The target is 7,8-dihydroneopterin aldolase from Bacteroidales: MKSFIHIDDIRLHACHGVLPQEQLTGNDYIINVRVGYDISRAMYTDDVADTLNYAEVYNIIKEEMNVPSKLIEHVAGRITDHLMASYADITSITLRITKLNPPMGADCNGAGVEITVTRGDA

The starting design is a helical minibinder of 70 residues: SEARRRFRTLKRQLREIKRLAAEGKREAMFELIIEAIATYARLINGDGVPREVAKEAREIRRFLKRLLAQ

Predicted starting complex, target first:
Amino acid sequence: MKSFIHIDDIRLHACHGVLPQEQLTGNDYIINVRVGYDISRAMYTDDVADTLNYAEVYNIIKEEMNVPSKLIEHVAGRITDHLMASYADITSITLRITKLNPPMGADCNGAGVEITVTRGDA
Amino acid sequence: SEARRRFRTLKRQLREIKRLAAEGKREAMFELIIEAIATYARLINGDGVPREVAKEAREIRRFLKRLLAQ
Repeated sequence: MKSFIHIDDIRLHACHGVLPQEQLTGNDYIINVRVGYDISRAMYTDDVADTLNYAEVYNIIKEEMNVPSKLIEHVAGRITDHLMASYADITSITLRITKLNPPMGADCNGAGVEITVTRGDA
Repeated sequence: SEARRRFRTLKRQLREIKRLAAEGKREAMFELIIEAIATYARLINGDGVPREVAKEAREIRRFLKRLLAQ
């Protein structure tokens, strides 16, 4: 069985970017995360200790988003590294970070990165 | 609640920003806009923010960003 725990459309404000206005006043971001984690034990035991706590996943994302980077690629790396280091049983992470209303002159709702990392892919 | 306190602070800052704009005090206005955006960030990144509060706060932020661009 494959199973995943996910948090959809996390909305946070952060000051990532190379432009001075981004660093000073920031942007709104939407983050989506999908974490491969075996929930089969929790399906049987109905015990919160037997699954991945998505509130803790959210707090890690929020913590890393609070540390400015020039590139959201770098933020994505920090988030996935932190999660993989904190929870040995995570098998994979798909993470999507979207900067809303990016200062690029394009008529778009957002721009961002999406990465998938799998434990064991070096 | 903390979210409601921060939202009240943001609205108070908006009123003062509009007053400074009307008085032509642009440097003071810009400094307060930066503070208001910081208040916005603490509100949005906080817990327990009612959806309607978050929606109104985002509208305030858009207005403040437009003032900065002038």

The site on the target comprises strand residues R11, L12, H13, N27 and D28, helical residues Q21, L24, T25 and K62, and loop residues G26 and N101. The binder faces it with helices 2 and 3 and the loop between them. All structures and outcomes described here are computed predictions, and none has been tested by experiment. Each mutant is compared with the parent sequence, meaning the best design up to that point.

The first mutant combines I34A and D47S. In the parent, I34 on helix 2 rests against target L24, and D47 in the loop forms a salt bridge with target K62. Against the parent sequence, this mutant loses on predicted affinity. It cannot be placed reliably on the target, so its contacts are unknown. Trimming a hydrophobic contact and removing a charge pair could each contribute, and neither change is kept.

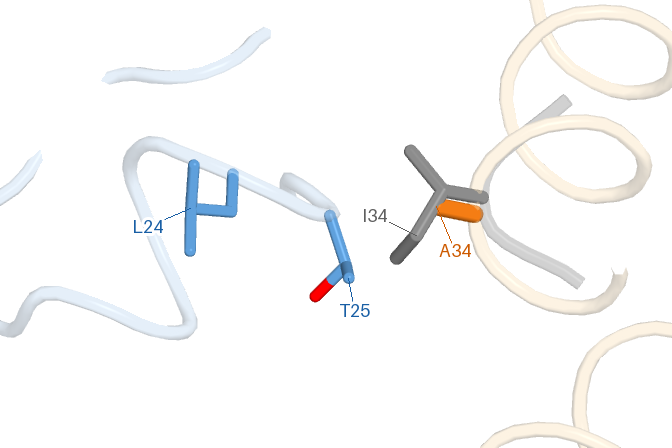
I34A beside target L24 and T25, with the old side chain in gray, the new one in orange and target residues in blue. Only one of the repeated predictions is pictured each time, with dashes for its possible hydrogen bonds; the description keeps to bonds found in a majority of the models.

I37R and R58F alter both interface helices. Binder I37 packs against target T25, while R58 on helix 3 lies against target R11, a like charge. Assuming the binder acquires both changes, the complex is predicted to be much less stable. No dependable binding geometry emerges. A long, charged arginine may be a poor substitute for the compact isoleucine, but its effect cannot be separated from that of the phenylalanine. The parent stays.

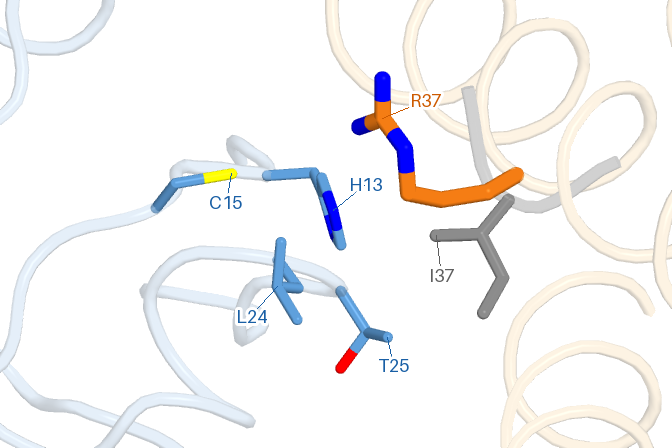
I37R with target H13, C15, L24 and T25.

K65Q replaces a helix 3 lysine that hydrogen-bonds to target T25 and the backbone of target G26. The change appears to have essentially no effect on predicted binding. The glutamine only grazes target Q21, T25 and G26, which suggests that the lysine's bonds bring little net benefit, as is common when water can supply the same bonds. The starting design remains the parent.

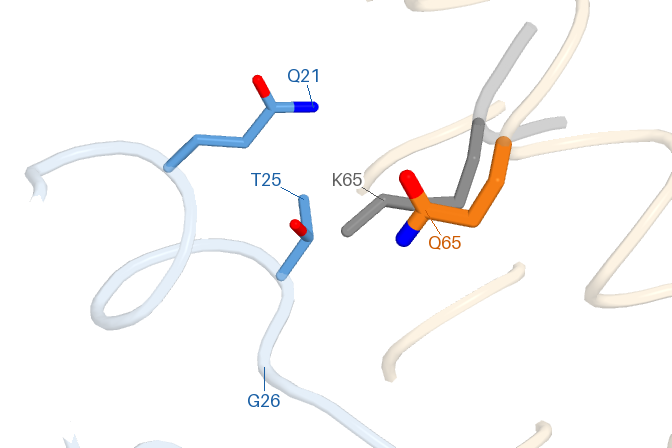
K65Q with target Q21, T25 and G26.

D47S is next paired with R61T. Binder D47 makes the salt bridge to target K62, and R61 on helix 3 leans on target H13 and hydrogen-bonds to the backbone of target G26. If both changes are engineered into the binder, the target is expected to find it a largely unchanged partner. Neither new residue keeps a steady contact, and binder K65 loses its bond to target T25. These interactions seem dispensable here, which points tentatively to I34A as the costly change in the first mutant. The parent is retained.

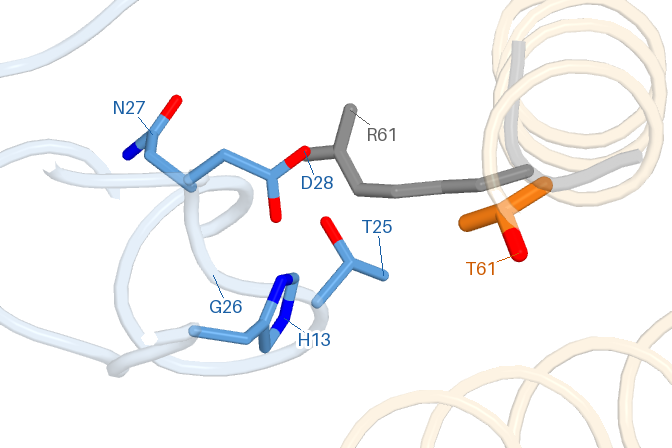
R61T with target H13, T25, G26, N27 and D28.

I37K and A41L fall on successive turns of helix 2, where I37 touches target T25 and A41 touches target H13. Against the parent sequence, the mutant loses heavily on predicted affinity. Its position on the target is uncertain. Leucine may be too large for the space beside the histidine, and lysine may pack less well than isoleucine. Both changes are dropped.

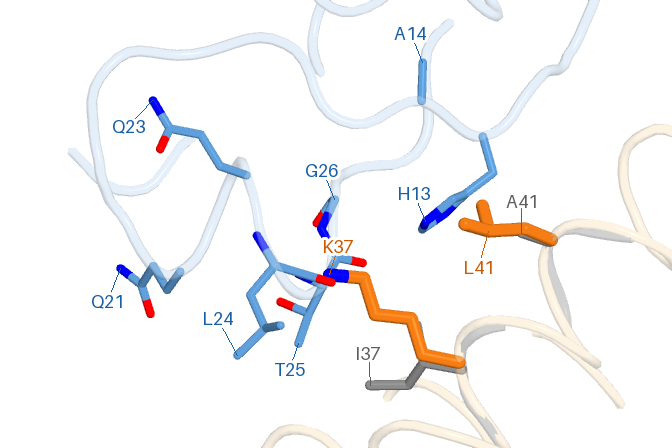
I37K and A41L, laid onto the parent's pose, with target H13, A14, Q21, Q23, L24, T25 and G26.

A41S comes together with F63Y. Binder A41 sits against target H13, whereas F63 on helix 3 has no lasting contact with the target. Assuming the binder acquires this pair, the modelled complex is more stable. Serine preserves the packing against target H13 and adds a hydrogen bond to it, while Y63 makes no steady contact either. The serine is the likelier cause, since a hydroxyl offers histidine a polar partner with little added bulk, though this mutant does not isolate it. Both changes enter the parent sequence.

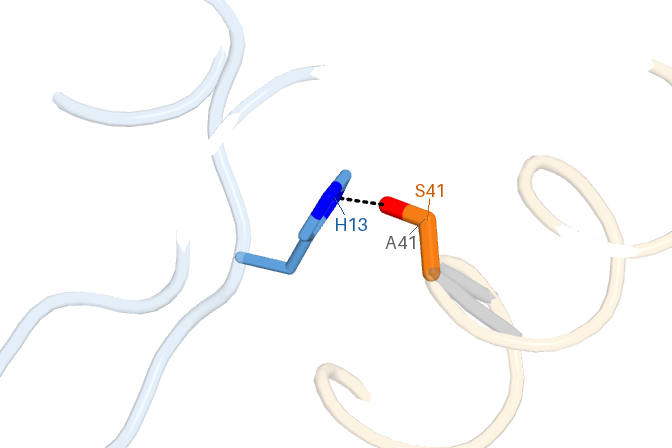
A41S beside target H13.

I44H and L68Q replace two aliphatic residues. I44 on helix 2 packs against target L12, and L68 on helix 3 just brushes target T25. Together the changes appear to impair predicted binding severely. The mutant has no well-defined placement. Losing the hydrophobic pairing with target L12 is a plausible cause, but the glutamine may share the blame. The parent is unchanged.

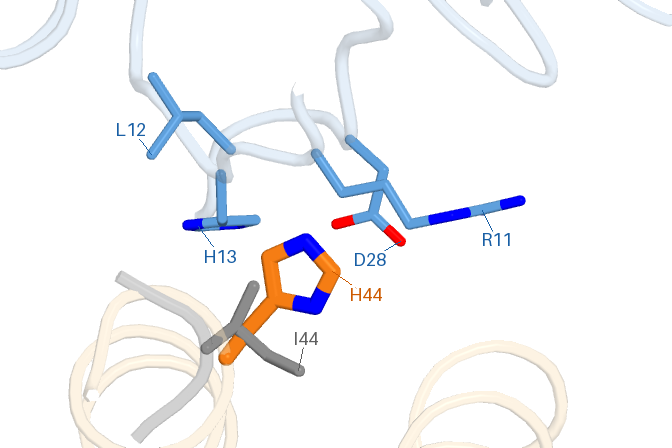
I44H with target R11, L12, H13 and D28.

R58A removes the binder arginine that lies near the positive charge of target R11. If this change is engineered into the binder, the target is predicted to find it a looser partner. The alanine makes no steady contact, and binder K65 loses its hydrogen bond to target T25. Relief of charge repulsion would suggest the opposite result, and that bond seemed dispensable earlier, so the contacts do not explain the loss well. R58 stays.

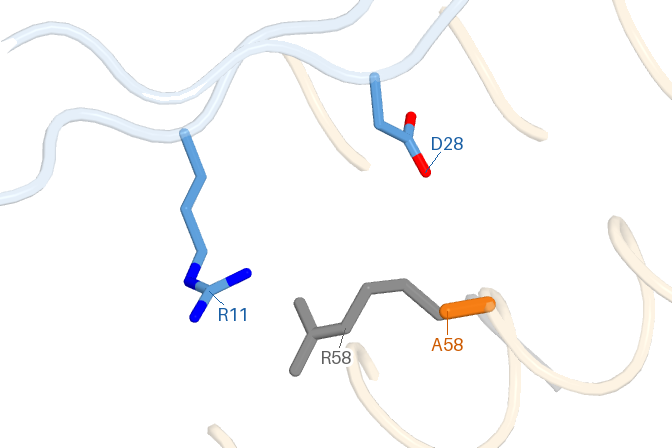
R58A with target R11 and D28.

R42K is combined with K65Q. R42 on helix 2 has no steady partner on the target, and K65 hydrogen-bonds to target T25. Against the parent sequence, this mutant wins on predicted affinity. K42 also lacks a partner, Q65 keeps the bond to target T25, and binder R61 gives up its bond to the backbone of target G26. These contacts offer no clear explanation. Because K65Q alone was neutral in the starting design, the gain may depend on R42K or on the altered background. Both changes are carried forward.

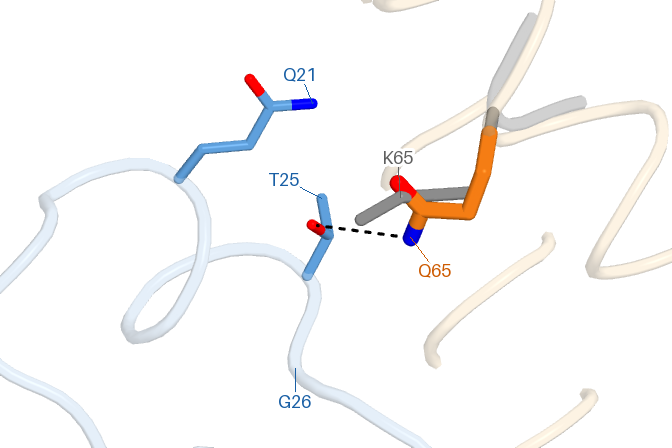
K65Q with target Q21, T25 and G26.

I44E puts an acid in place of the isoleucine that rests on target L12. Assuming the binder acquires I44E, the complex is expected to be less stable. The glutamate packs against target L12 and H13, and binder R58 gains contact with target R11, but the new carboxylate lies near target D28. Repulsion between the acids, along with the loss of hydrophobic character, probably outweighs the added packing. The parent keeps I44.

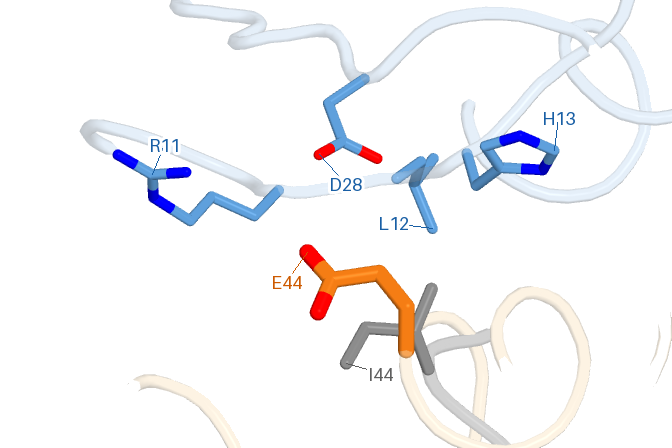
I44E with target R11, L12, H13 and D28.

Y40L and R61K change two neighbours of target D28. Y40 on helix 2 packs against target H13 and D28 and hydrogen-bonds to the latter, while R61 now lies against that aspartate in a salt bridge. The pair appears to impair predicted binding greatly. No trustworthy arrangement of the complex results. Lysine keeps the positive charge, and position 61 tolerated threonine earlier, so suspicion falls mainly on the loss of the tyrosine's ring and hydroxyl. Neither change is adopted.

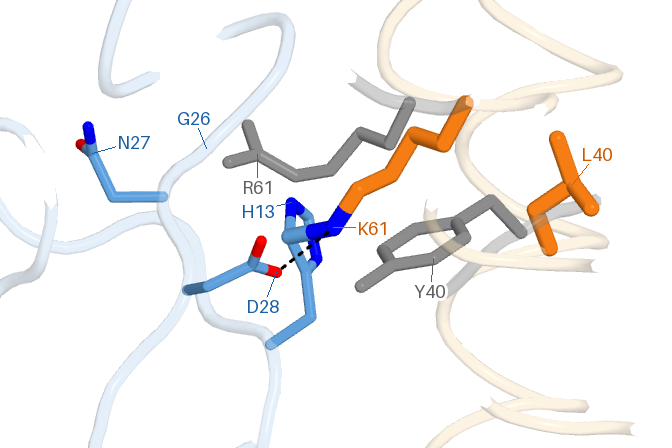
R61K and Y40L with target H13, G26, N27 and D28.

Y40N and S41D alter adjacent binder residues that both touch target H13, with Y40 hydrogen-bonded to target D28 and S41 to the histidine itself. If these changes are engineered into the binder, the target is expected to find it a far looser partner. The new contacts cannot be assigned with confidence. Asparagine lacks the reach and flat surface of tyrosine, and aspartate brings a charge into a closely packed spot, so either could be responsible. The parent stands.

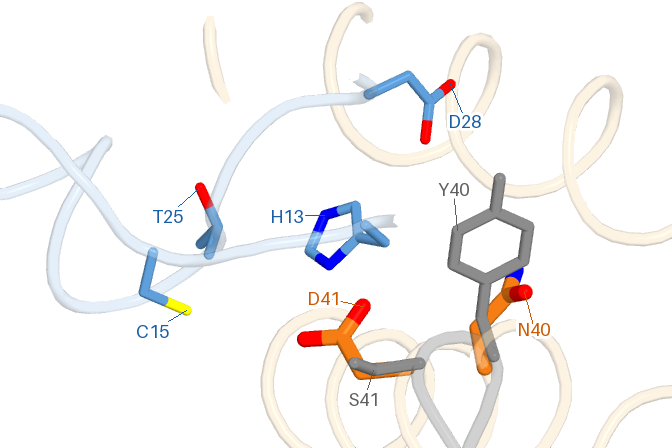
S41D and Y40N with target H13, C15, T25 and D28.

S41L and Q65N replace the binder's hydrogen-bonding partners for target H13 and T25, respectively. Against the parent sequence, the mutant loses by a wide margin on predicted affinity. It settles into no reliable position and is discarded. Both mutants with leucine at position 41 have fared very poorly, consistent with crowding at target H13, although each carries a second change.

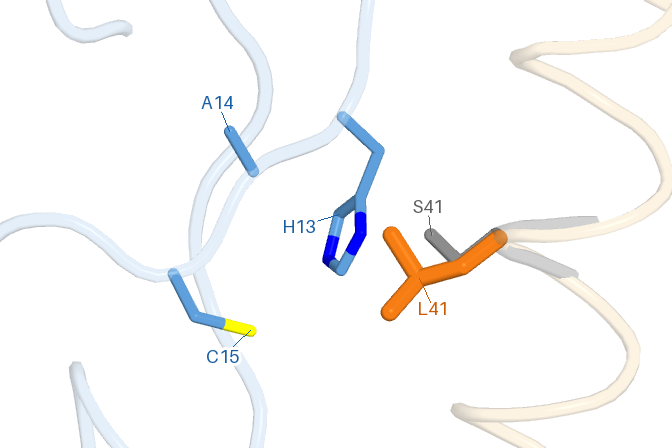
S41L, laid onto the parent's pose, with target H13, A14 and C15.

F7L accompanies the reversion S41A. F7 on helix 1 makes no steady target contact, while S41 both touches and hydrogen-bonds to target H13. Assuming the binder acquires the two changes, the computed complex is less stable. L7 also lacks a contact, and alanine keeps the packing without the hydrogen bond. Binder R61 trades its packing and salt bridge with target D28 for a bond to the backbone of target G26. The missing hydroxyl is a likely cause, though F7L could matter too, and neither change is kept.

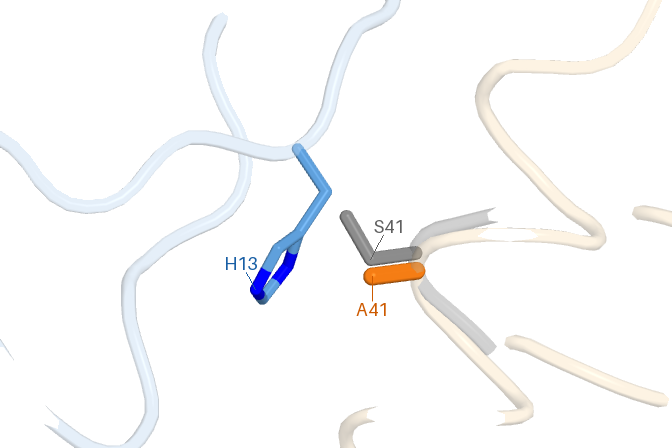
S41A, from the mutant that also carries F7L, beside target H13.

S41A is then made alone, removing only the hydroxyl that bonds to target H13. The change appears to impair predicted binding. Alanine still touches the histidine, and binder N45 gains contact with it, while R61 again exchanges its salt bridge to target D28 for the bond to target G26. This mutant isolates the benefit of serine, which probably comes from its own hydrogen bond and perhaps from its influence on nearby contacts. S41 is retained.

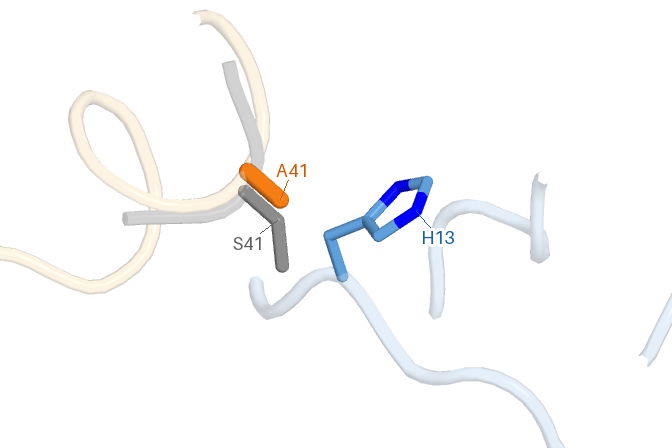
S41A as a single change, beside target H13.

I34L is paired with S41A. Binder I34 lies against target L24, and S41 bonds to target H13. If both are engineered into the binder, the target is predicted to find it a looser partner. Leucine maintains the contact with target L24, but alanine cannot make the hydrogen bond. Binder R61 loses its packing against target D28 and bonds to the backbone of target G26. S41A alone is enough to account for a loss, so leucine may be tolerable at position 34, but it does not rescue the mutant. The parent stays.

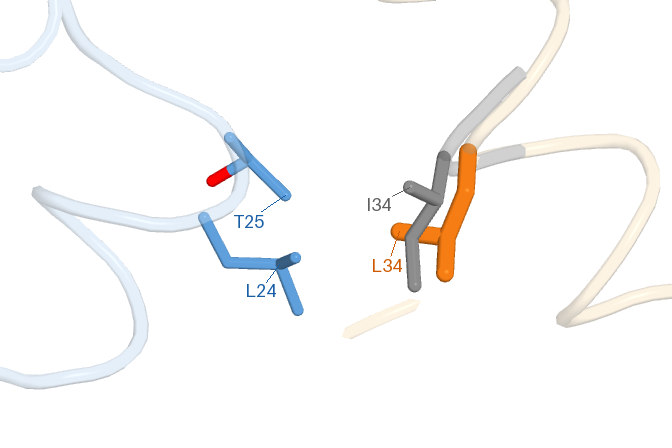
I34L with target L24 and T25.

R61F puts an aromatic ring in place of the arginine that packs against target D28 and forms a salt bridge with it. Against the parent sequence, the R61F mutant wins on predicted affinity. The phenylalanine lies against target H13, N27 and D28. In addition, binder R62 now touches target N101, and binder Q65 hydrogen-bonds to target N27. Broad packing by a rigid ring, together with these neighbouring contacts, seems to be worth more than the salt bridge. R61F joins the parent sequence.

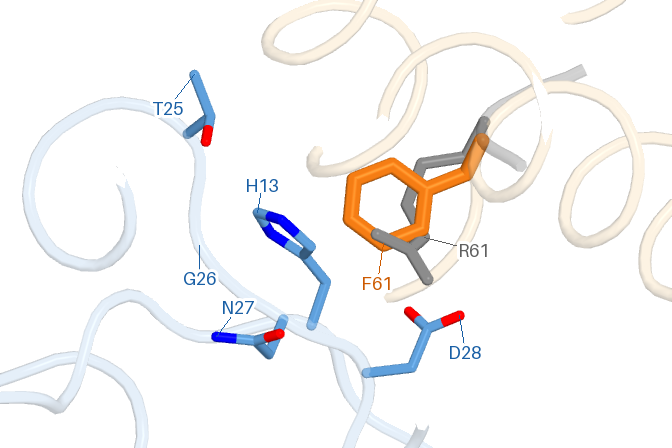
R61F with target H13, T25, G26, N27 and D28.

I37E and N45K both lie on helix 2. I37 packs against target T25. N45 touches target L12 and H13, hydrogen-bonds to the backbone of that histidine, and bonds through its own backbone to target K62. Assuming the binder acquires both changes, the complex is predicted to be far less stable. E37 keeps its packing and gains hydrogen bonds to target Q21 and T25, and binder Q65 gains one to target N101, but K45 retains only a contact with target H13. The binder also loses the packing of I34 on target L24 and of S41 on target H13, along with the salt bridge from D47 to target K62. The new bonds apparently cannot offset a poorer fit along helix 2, whichever change causes it. Neither is kept.

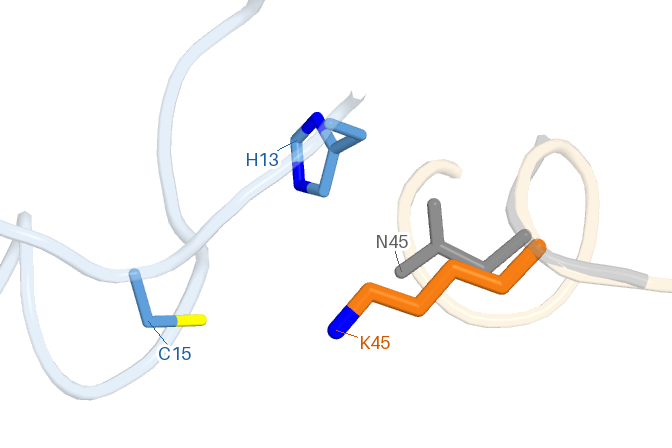
N45K, with the parent laid onto the mutant's pose, beside target H13 and C15.

The best design overall carries A41S, R42K, R61F, F63Y and K65Q. It is predicted to bind far better than the starting design, and its interface is modelled with confidence. Its sequence is: SEARRRFRTLKRQLREIKRLAAEGKREAMFELIIEAIATYSKLINGDGVPREVAKEAREIFRYLQRLLAQ

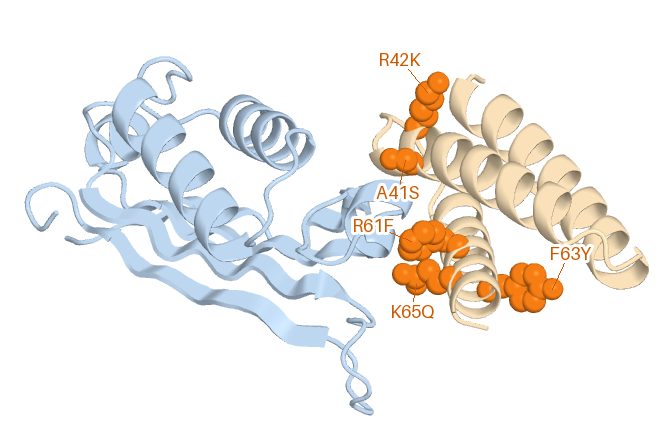
The whole final complex, with the target in pale blue, the binder in pale orange and the side chains that differ from the start as orange spheres.

The predictions favor a binder that surrounds target H13 and D28. The clearest evidence, from single changes, supports a small hydrogen-bonding serine at binder position 41 and an aromatic ring at 61. Tyrosine at 40, bonded to target D28, and asparagine at 45, bonded to the backbone of target H13, also seem important, although they were changed only in double mutants. Around this centre, aliphatic side chains are preferred at binder positions 34, 37 and 44, which meet target L24, T25 and the L12–H13 stretch, respectively. Arginine is favored over alanine at 58 despite the nearby like charge, whereas the salt bridge from 47 seems less critical and position 65 accepts lysine or glutamine.

The predictions disfavor an acid at binder position 44, close to target D28. On the weaker evidence of paired changes, they also disfavor a charge at 37, bulk or charge at 41, and loss of the ring at 40. Extra hydrogen bonds are not expected to help when they come at the expense of the close fit of helix 2.